User: The target is the 2,3-diphosphoglycerate-dependent phosphoglycerate mutase from Bacillota.

Target sequence: MEIYIIRHGKTDWNNDRLLQGGTDIELNQDGIDLAVKTGEGLKDVDFDVVYSSPLKRAYKTAELIVGDRDIPIITDDRLREISFGSREGEPSMALKDDPTDPFYFFFHAPEKYDPLDGESFQSVMERTSSFLKEVVEPKENEYKRIMIVGHGAMNKGLQCHMLGHGVKDYWKGDLQHNCAFNIYELKDSKYTLLENNKTFFEK

Starting minibinder: DDEDYVEYDEEDWEEIFGGYSDDELLAVLLRMIARMIRRVENAPAENRDLVARKEMRRILSFIRFILRKLRRNQ

Predicted starting complex, target first:
Amino acid sequence: MEIYIIRHGKTDWNNDRLLQGGTDIELNQDGIDLAVKTGEGLKDVDFDVVYSSPLKRAYKTAELIVGDRDIPIITDDRLREISFGSREGEPSMALKDDPTDPFYFFFHAPEKYDPLDGESFQSVMERTSSFLKEVVEPKENEYKRIMIVGHGAMNKGLQCHMLGHGVKDYWKGDLQHNCAFNIYELKDSKYTLLENNKTFFEK
Amino acid sequence: DDEDYVEYDEEDWEEIFGGYSDDELLAVLLRMIARMIRRVENAPAENRDLVARKEMRRILSFIRFILRKLRRNQ
Repeated sequence: MEIYIIRHGKTDWNNDRLLQGGTDIELNQDGIDLAVKTGEGLKDVDFDVVYSSPLKRAYKTAELIVGDRDIPIITDDRLREISFGSREGEPSMALKDDPTDPFYFFFHAPEKYDPLDGESFQSVMERTSSFLKEVVEPKENEYKRIMIVGHGAMNKGLQCHMLGHGVKDYWKGDLQHNCAFNIYELKDSKYTLLENNKTFFEK
Repeated sequence: DDEDYVEYDEEDWEEIFGGYSDDELLAVLLRMIARMIRRVENAPAENRDLVARKEMRRILSFIRFILRKLRRNQ
């Protein structure tokens, strides 16, 4: 089974580099346009199912990619972005360089990150692992190709399960670009990464 | 949970802020306090005590660092 994992299209909070977790920000016009182009580039690629975060920015990305095709889109709450709680809407670039705040550790020392009233990396790893074990892995021999539409930190949670990473290695690899795909193969209960940050909107 | 606290030790503060002037340290402290107030106000009611305790513990650790630095300069 091939697994296409995409990060949602752009929002204004992406452009402003604001912490965007559970706050239900919509795609901006550039994000809509990029998702439409991505769907056009994928028109000859068949999917059995699309799983999406229920957050508007992810679900709308899924809808725009699917277009008029008869492909089911199924939401799952385990695919939501990491919650930042009281940090939602704060400037990520300033916080990541501020040693007086625990967000200082978010990228380079995730094992030291205090989520305050937000969500821990362990919580994201647990719910994304649960999704893969209960929804995806039982379908290994039923579906040929699936799509998962998610978010920057949540998609790394999926990677931790698929590649056996612990919290210290949460951010191992490249950061995922908006509307870029990481593509995995699931075969004989083993995941293999096939593509990293692949785009289809240039077709 | 209290077990999830990330505590800054004296050496961490000294490494980062040991070269700051008293005015610069005060500015940092005031920003930490303002940030705590905003976050407590924005937290759901059930989480406000947790957020306040975590932020205040960090602020008090920084105040202790400032006070020790001031005593060394006397």

Model: The structures and binding effects described here may be plausible, but all are computed rather than measured.

User: What does Arg39Phe do in the binder's second helix?

Model: Arg39Phe is predicted to improve binding and enters the parent sequence. Arg39 forms salt bridges with target Glu90 and Asp101, but lies against the similarly charged Arg87. Phenylalanine keeps the contacts with target Arg87 and Leu116 and adds Pro102, suggesting that a nonpolar ring suits this patch better than a charge.

The pose also shifts. Binder Trp13 and Phe17 leave target Thr100, and binder Tyr8 moves its hydrogen bond from the backbone of target Pro99 to that of Lys112. Binder Val6 and Glu7 gain contacts with target Asp114 and Lys112, respectively.

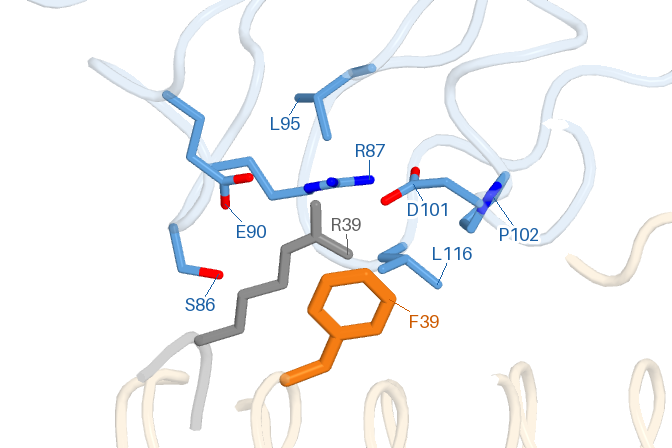
Arg39Phe is shown with the old side chain in gray, the new one in orange, and target residues including Arg87, Pro102 and Leu116 in blue. Each close-up shows one of several predicted models, with close polar atoms joined by dashes; the text goes by what most predictions agree on, which may be fewer bonds.

User: What about Tyr8Gln, in the N-terminal loop?

Model: This variant is a far poorer predicted binder, so Tyr8 stays. Tyrosine rests against target Phe105 and hydrogen bonds to the Lys112 backbone, whereas glutamine finds no lasting partner. Binder Val6 and Glu7 lose their hold too, although Phe17 regains target Thr100. The tyrosine probably anchors this stretch of loop.

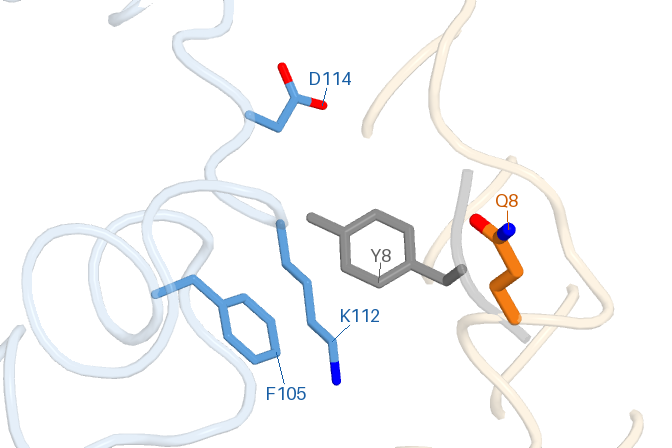
Tyr8Gln is shown with target Phe105, Lys112 and Asp114.

User: How does Arg58Phe fare in the third helix?

Model: It ranks lower and is dropped. Arginine donates a hydrogen bond to the backbone of target Thr100. Phenylalanine lies against Thr100 and Pro102 instead, which apparently does not make up for the lost polar interaction.

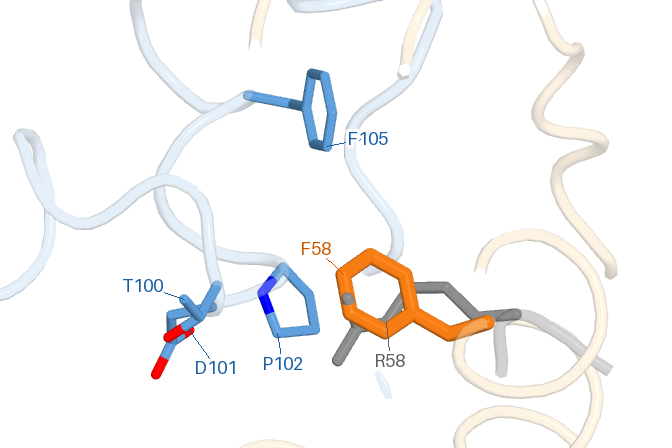
Arg58Phe appears beside target Thr100, Asp101, Pro102 and Phe105.

User: And Phe17Tyr, in the first helix?

Model: The variant is expected to be a weaker binder, and Phe17 remains. Either ring touches target Pro99, so the contacts do not explain the difference.

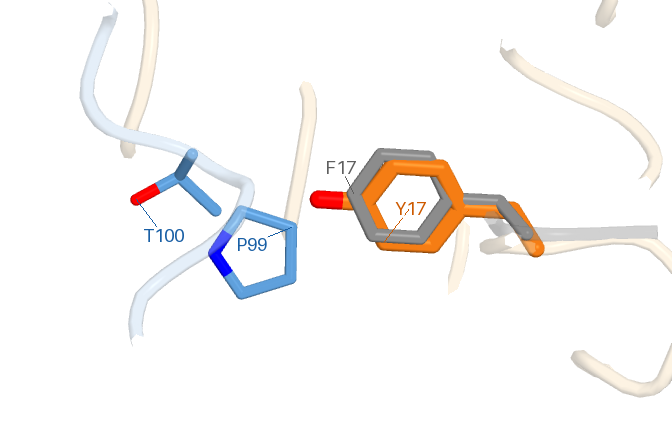
Phe17Tyr is drawn with target Pro99 and Thr100.

User: What happens with Asp1Ser/Arg31Lys?

Model: The pair gives a better predicted binder, and both edits are carried forward. Binder position 1 has no persistent target contact with either side chain. In the second helix, Lys31 keeps arginine's salt bridge to target Asp98, but rests against Thr100 instead of hydrogen bonding to it. These contacts offer no clear reason for the gain, and neither edit can take the credit alone.

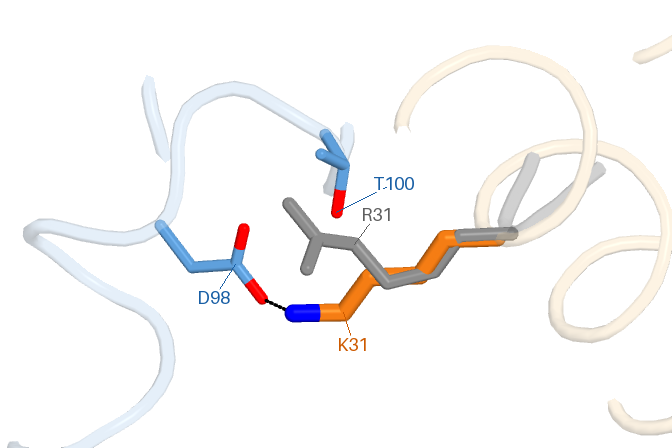
Arg31Lys is shown with target Asp98 and Thr100.

User: What does Phe39Glu do?

Model: By the model, this variant is much less likely to bind, so Phe39 is retained. Glutamate forms a salt bridge with target Arg87, but gives up Pro102 and Leu116 and sits near the negative Glu90. Elsewhere, binder Arg35 loses its bridge to target Asp98 and binder Val51 leaves target Leu116, while binder Arg58 gains a hydrogen bond to the target's Pro99 backbone. Either charge at position 39 meets a like charge, which may be why the neutral ring does best.

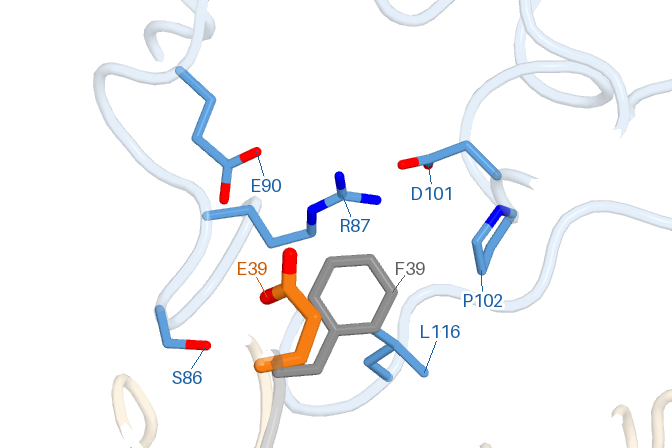
Phe39Glu appears among target residues including Arg87, Glu90, Pro102 and Leu116.

User: How about Asn42His/Val51Ile?

Model: It ranks about level with the parent sequence, and neither edit is kept. In the second helix, Asn42 only grazes target Ser86, and histidine makes no stable contact. In the third, isoleucine meets target Leu116 and Asp117 just as valine does.

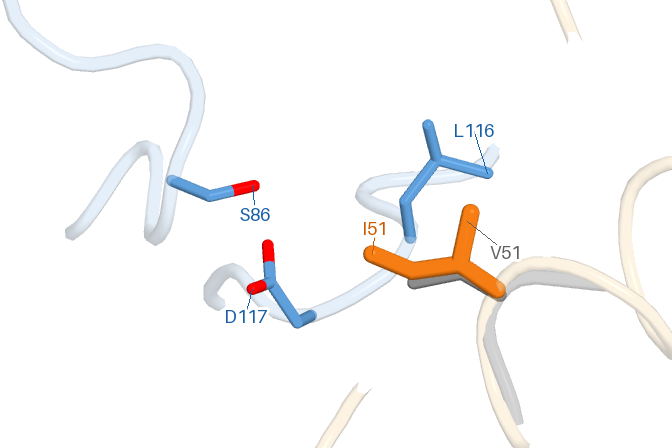
Val51Ile is drawn with target Ser86, Leu116 and Asp117.

User: What is the effect of Asn47Lys, in the third helix?

Model: The variant is expected to be a stronger binder and becomes the parent sequence. Asparagine hydrogen bonds to target Asp117, while lysine stays against that residue without the bond. A positive charge near the aspartate may help, but no salt bridge appears, so the explanation is tentative.

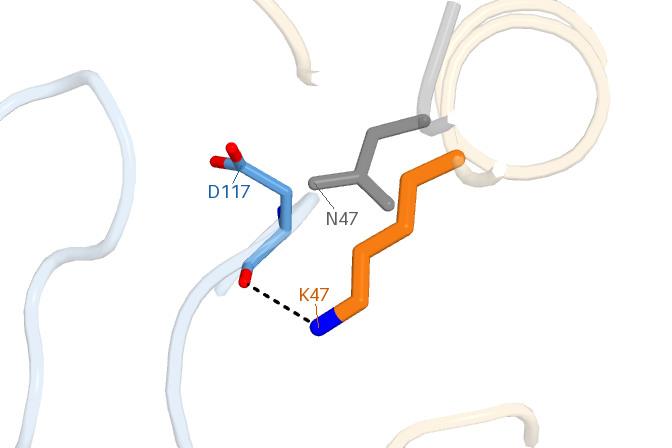
Asn47Lys is shown beside target Asp117.

User: And Asp2Glu/Asn42Lys?

Model: Predicted binding is essentially unchanged, and the pair is left out. Neither acid at binder loop position 2 holds on to the target here. Lys42 replaces a faint contact with target Ser86 by a salt bridge to Glu90, with no evident benefit to the variant.

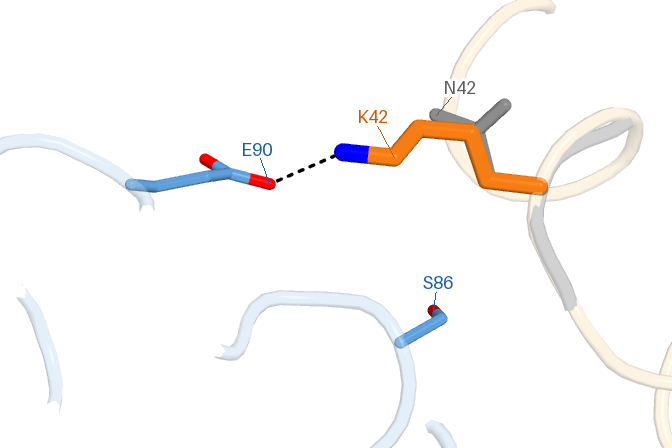
Asn42Lys appears with target Ser86 and Glu90.

User: What does Arg58Phe do on the current parent sequence?

Model: Here it is predicted to impair binding severely, and Arg58 stays. The hydrogen bond to the backbone of target Thr100 again gives way to ring contacts with Thr100 and Pro102. That exchange may account for the setback, but not for its larger size.

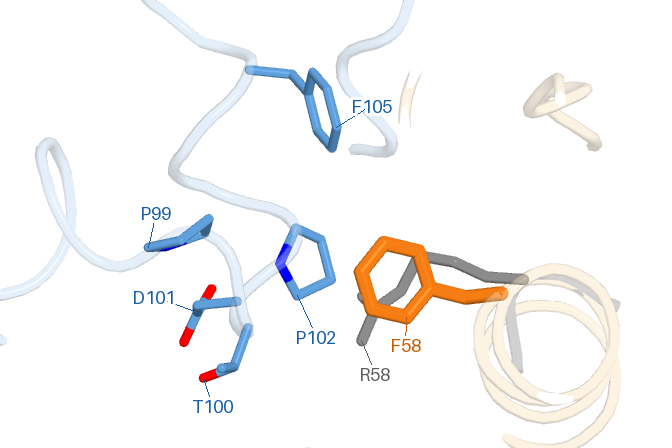
Arg58Phe is drawn with target residues including Pro99, Thr100 and Pro102.

User: What about Ala43Leu, in the loop after the second helix?

Model: Ala43Leu makes a poorer predicted binder and is discarded. Both side chains only brush target Ser86 and Asp117. Binder Lys47 gains a salt bridge to Asp117, but binder Phe39 loses target Pro102, so the added bulk may disturb how the ring sits.

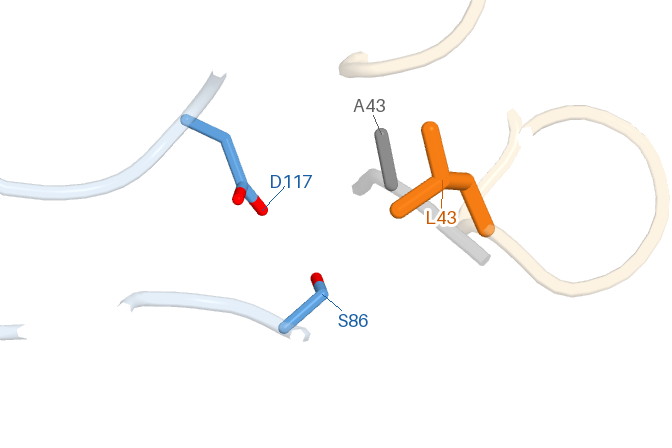
Ala43Leu is shown with target Ser86 and Asp117.

User: How does Val28Thr compare, in the second helix?

Model: It is about as likely to bind, by the model, and Val28 remains. Valine sits against target Thr100, while the similarly sized but more polar threonine hardly reaches it. Loosening this contact seems to cost little.

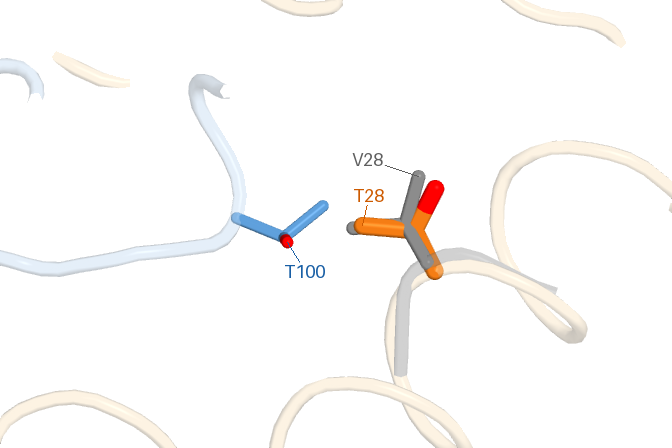
Val28Thr appears next to target Thr100.

User: What happens with Tyr8Leu?

Model: This variant ranks lower, so the parent sequence keeps tyrosine. Leucine touches target Phe105 and Lys112, but the hydrogen bonds from binder positions 7 and 8 to Lys112 disappear. Binder Ile16 also loses target Tyr104, while binder Phe17 and Arg35 gain interactions with target Thr100. Together with the glutamine result, this suggests that nonpolar contact does only part of tyrosine's job.

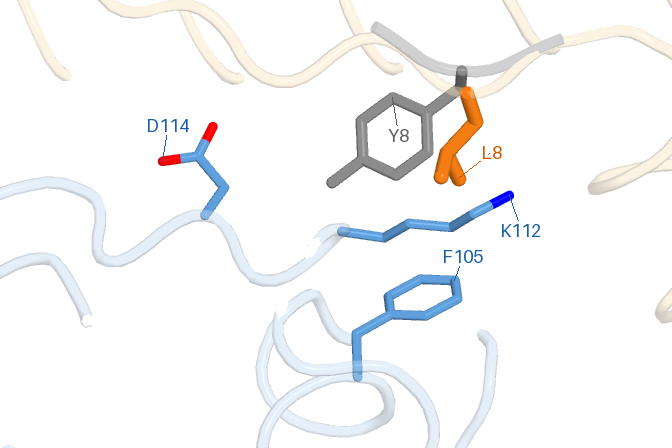
Tyr8Leu is drawn with target Phe105, Lys112 and Asp114.

User: And Arg35Lys, in the second helix?

Model: Arg35Lys ranks higher and joins the parent sequence. Lysine preserves the salt bridges to target Asp98 and Asp101, and lies against Thr100 where arginine forms a hydrogen bond. Its smaller charged group may fit better between these acids, though it also comes near the target's positive Arg87, so the contacts do not fully explain the gain.

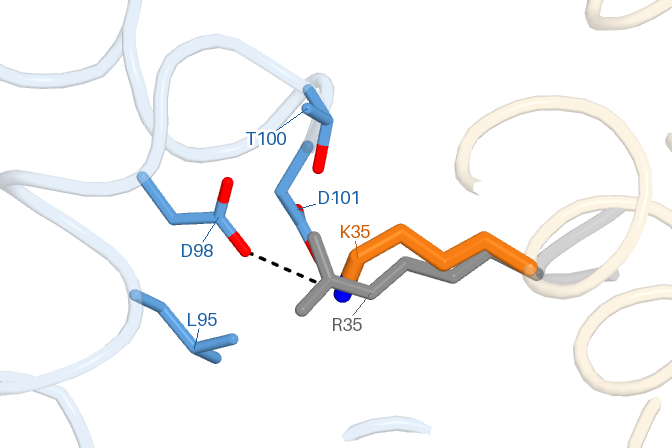
Arg35Lys is shown with target Leu95, Asp98, Thr100 and Asp101.

User: With Lys35 in place, what does Arg58Phe do?

Model: It is expected to give a weaker binder and is not adopted. Phenylalanine once more meets target Thr100 and Pro102 at the expense of the hydrogen bond to the Thr100 backbone. The same direction across three backgrounds suggests that arginine's hydrogen bonding or charge matters here.

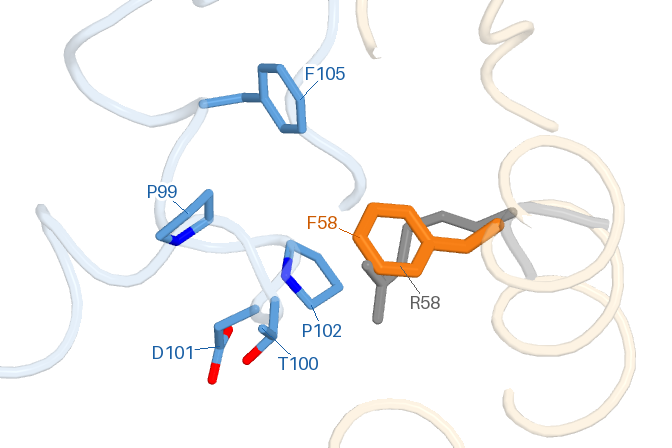
Arg58Phe appears among target residues including Thr100, Pro102 and Phe105.

User: What about Asp9Glu, in the N-terminal loop?

Model: The ranking hardly moves, and Asp9 stays. Aspartate has no regular target partner, and the longer glutamate only skims target Lys112, probably too lightly to matter.

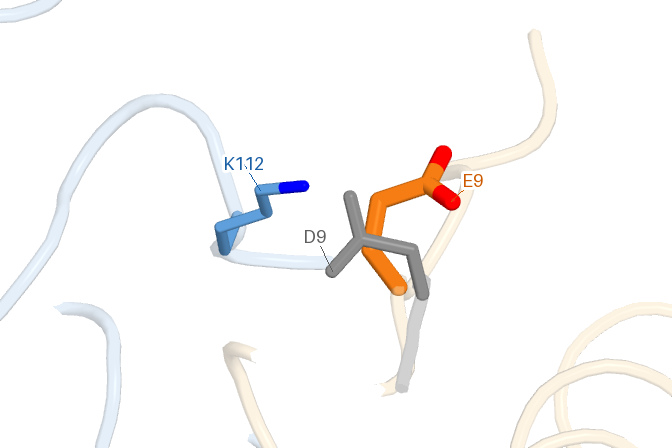
Asp9Glu is drawn beside target Lys112.

User: How does Asn42Lys fare on its own?

Model: It is a comparable predicted binder and is not carried forward. Where asparagine just reaches target Ser86, lysine lies against it, hydrogen bonds to its backbone and forms a salt bridge with target Glu90. The cost of ordering a flexible side chain and stripping away its water may cancel those gains.

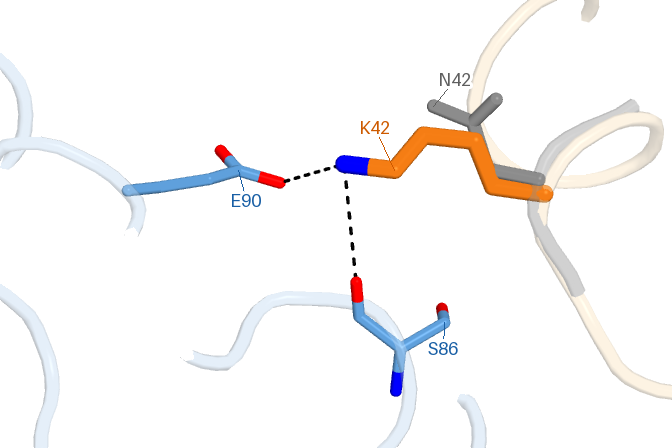
Asn42Lys is shown with target Ser86 and Glu90.

User: And Lys31Arg?

Model: This reversal is predicted to leave binding about the same, so Lys31 remains. In this parent sequence, lysine touches target Thr100 but no longer bridges to Asp98. Arginine keeps the contact and restores the bridge. Either base seems acceptable, which cautions against crediting Lys31 for the gain from Asp1Ser/Arg31Lys, although the background has changed since.

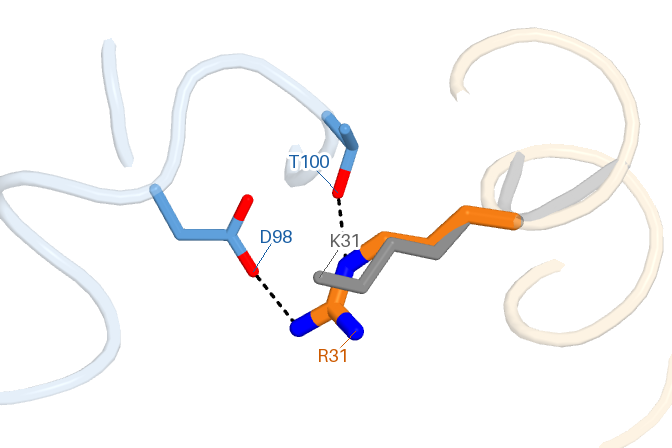
Lys31Arg appears with target Asp98 and Thr100.

User: Which design ranks highest overall?

Model: The design carrying Asp1Ser/Arg31Lys/Arg35Lys/Arg39Phe/Asn47Lys does. It is a far better predicted binder than the start, and its interface is modelled with confidence.

Final sequence: SDEDYVEYDEEDWEEIFGGYSDDELLAVLLKMIAKMIRFVENAPAEKRDLVARKEMRRILSFIRFILRKLRRNQ

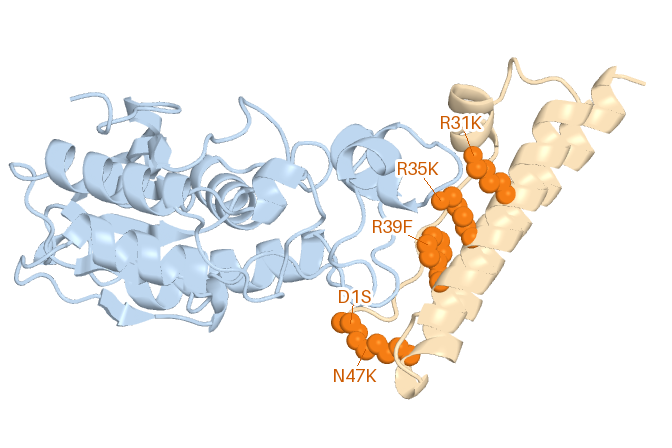
The whole final complex is shown with the target in pale blue, the binder in pale orange, and side chains that differ from the start as orange spheres.

User: What does this target want from a binder?

Model: The predictions favor aromatic anchors combined with positive side chains facing the target's acidic loops. Binder position 39 does best with phenylalanine against target Arg87, Pro102 and Leu116. Position 8 does best with tyrosine, which both touches target Phe105 and hydrogen bonds to the Lys112 backbone.

Lysine is favored at binder position 35, between target Asp98 and Asp101, and at 47, beside target Asp117. Arginine is favored at 58, where it bonds to the target's Thr100 backbone. The modelled interface also includes binder Ile16 against target Pro99, Tyr104 and Phe105, and a salt bridge from binder Lys54 to target Asp114, though no variant tests either position.

The predictions argue against arginine or glutamate at binder position 39, glutamine or leucine at 8, phenylalanine at 58, tyrosine at 17 and leucine at 43. They are largely indifferent to the changes tried at 2, 9, 28, 42 and 51, and as Lys42 shows, an added salt bridge need not make a better predicted binder.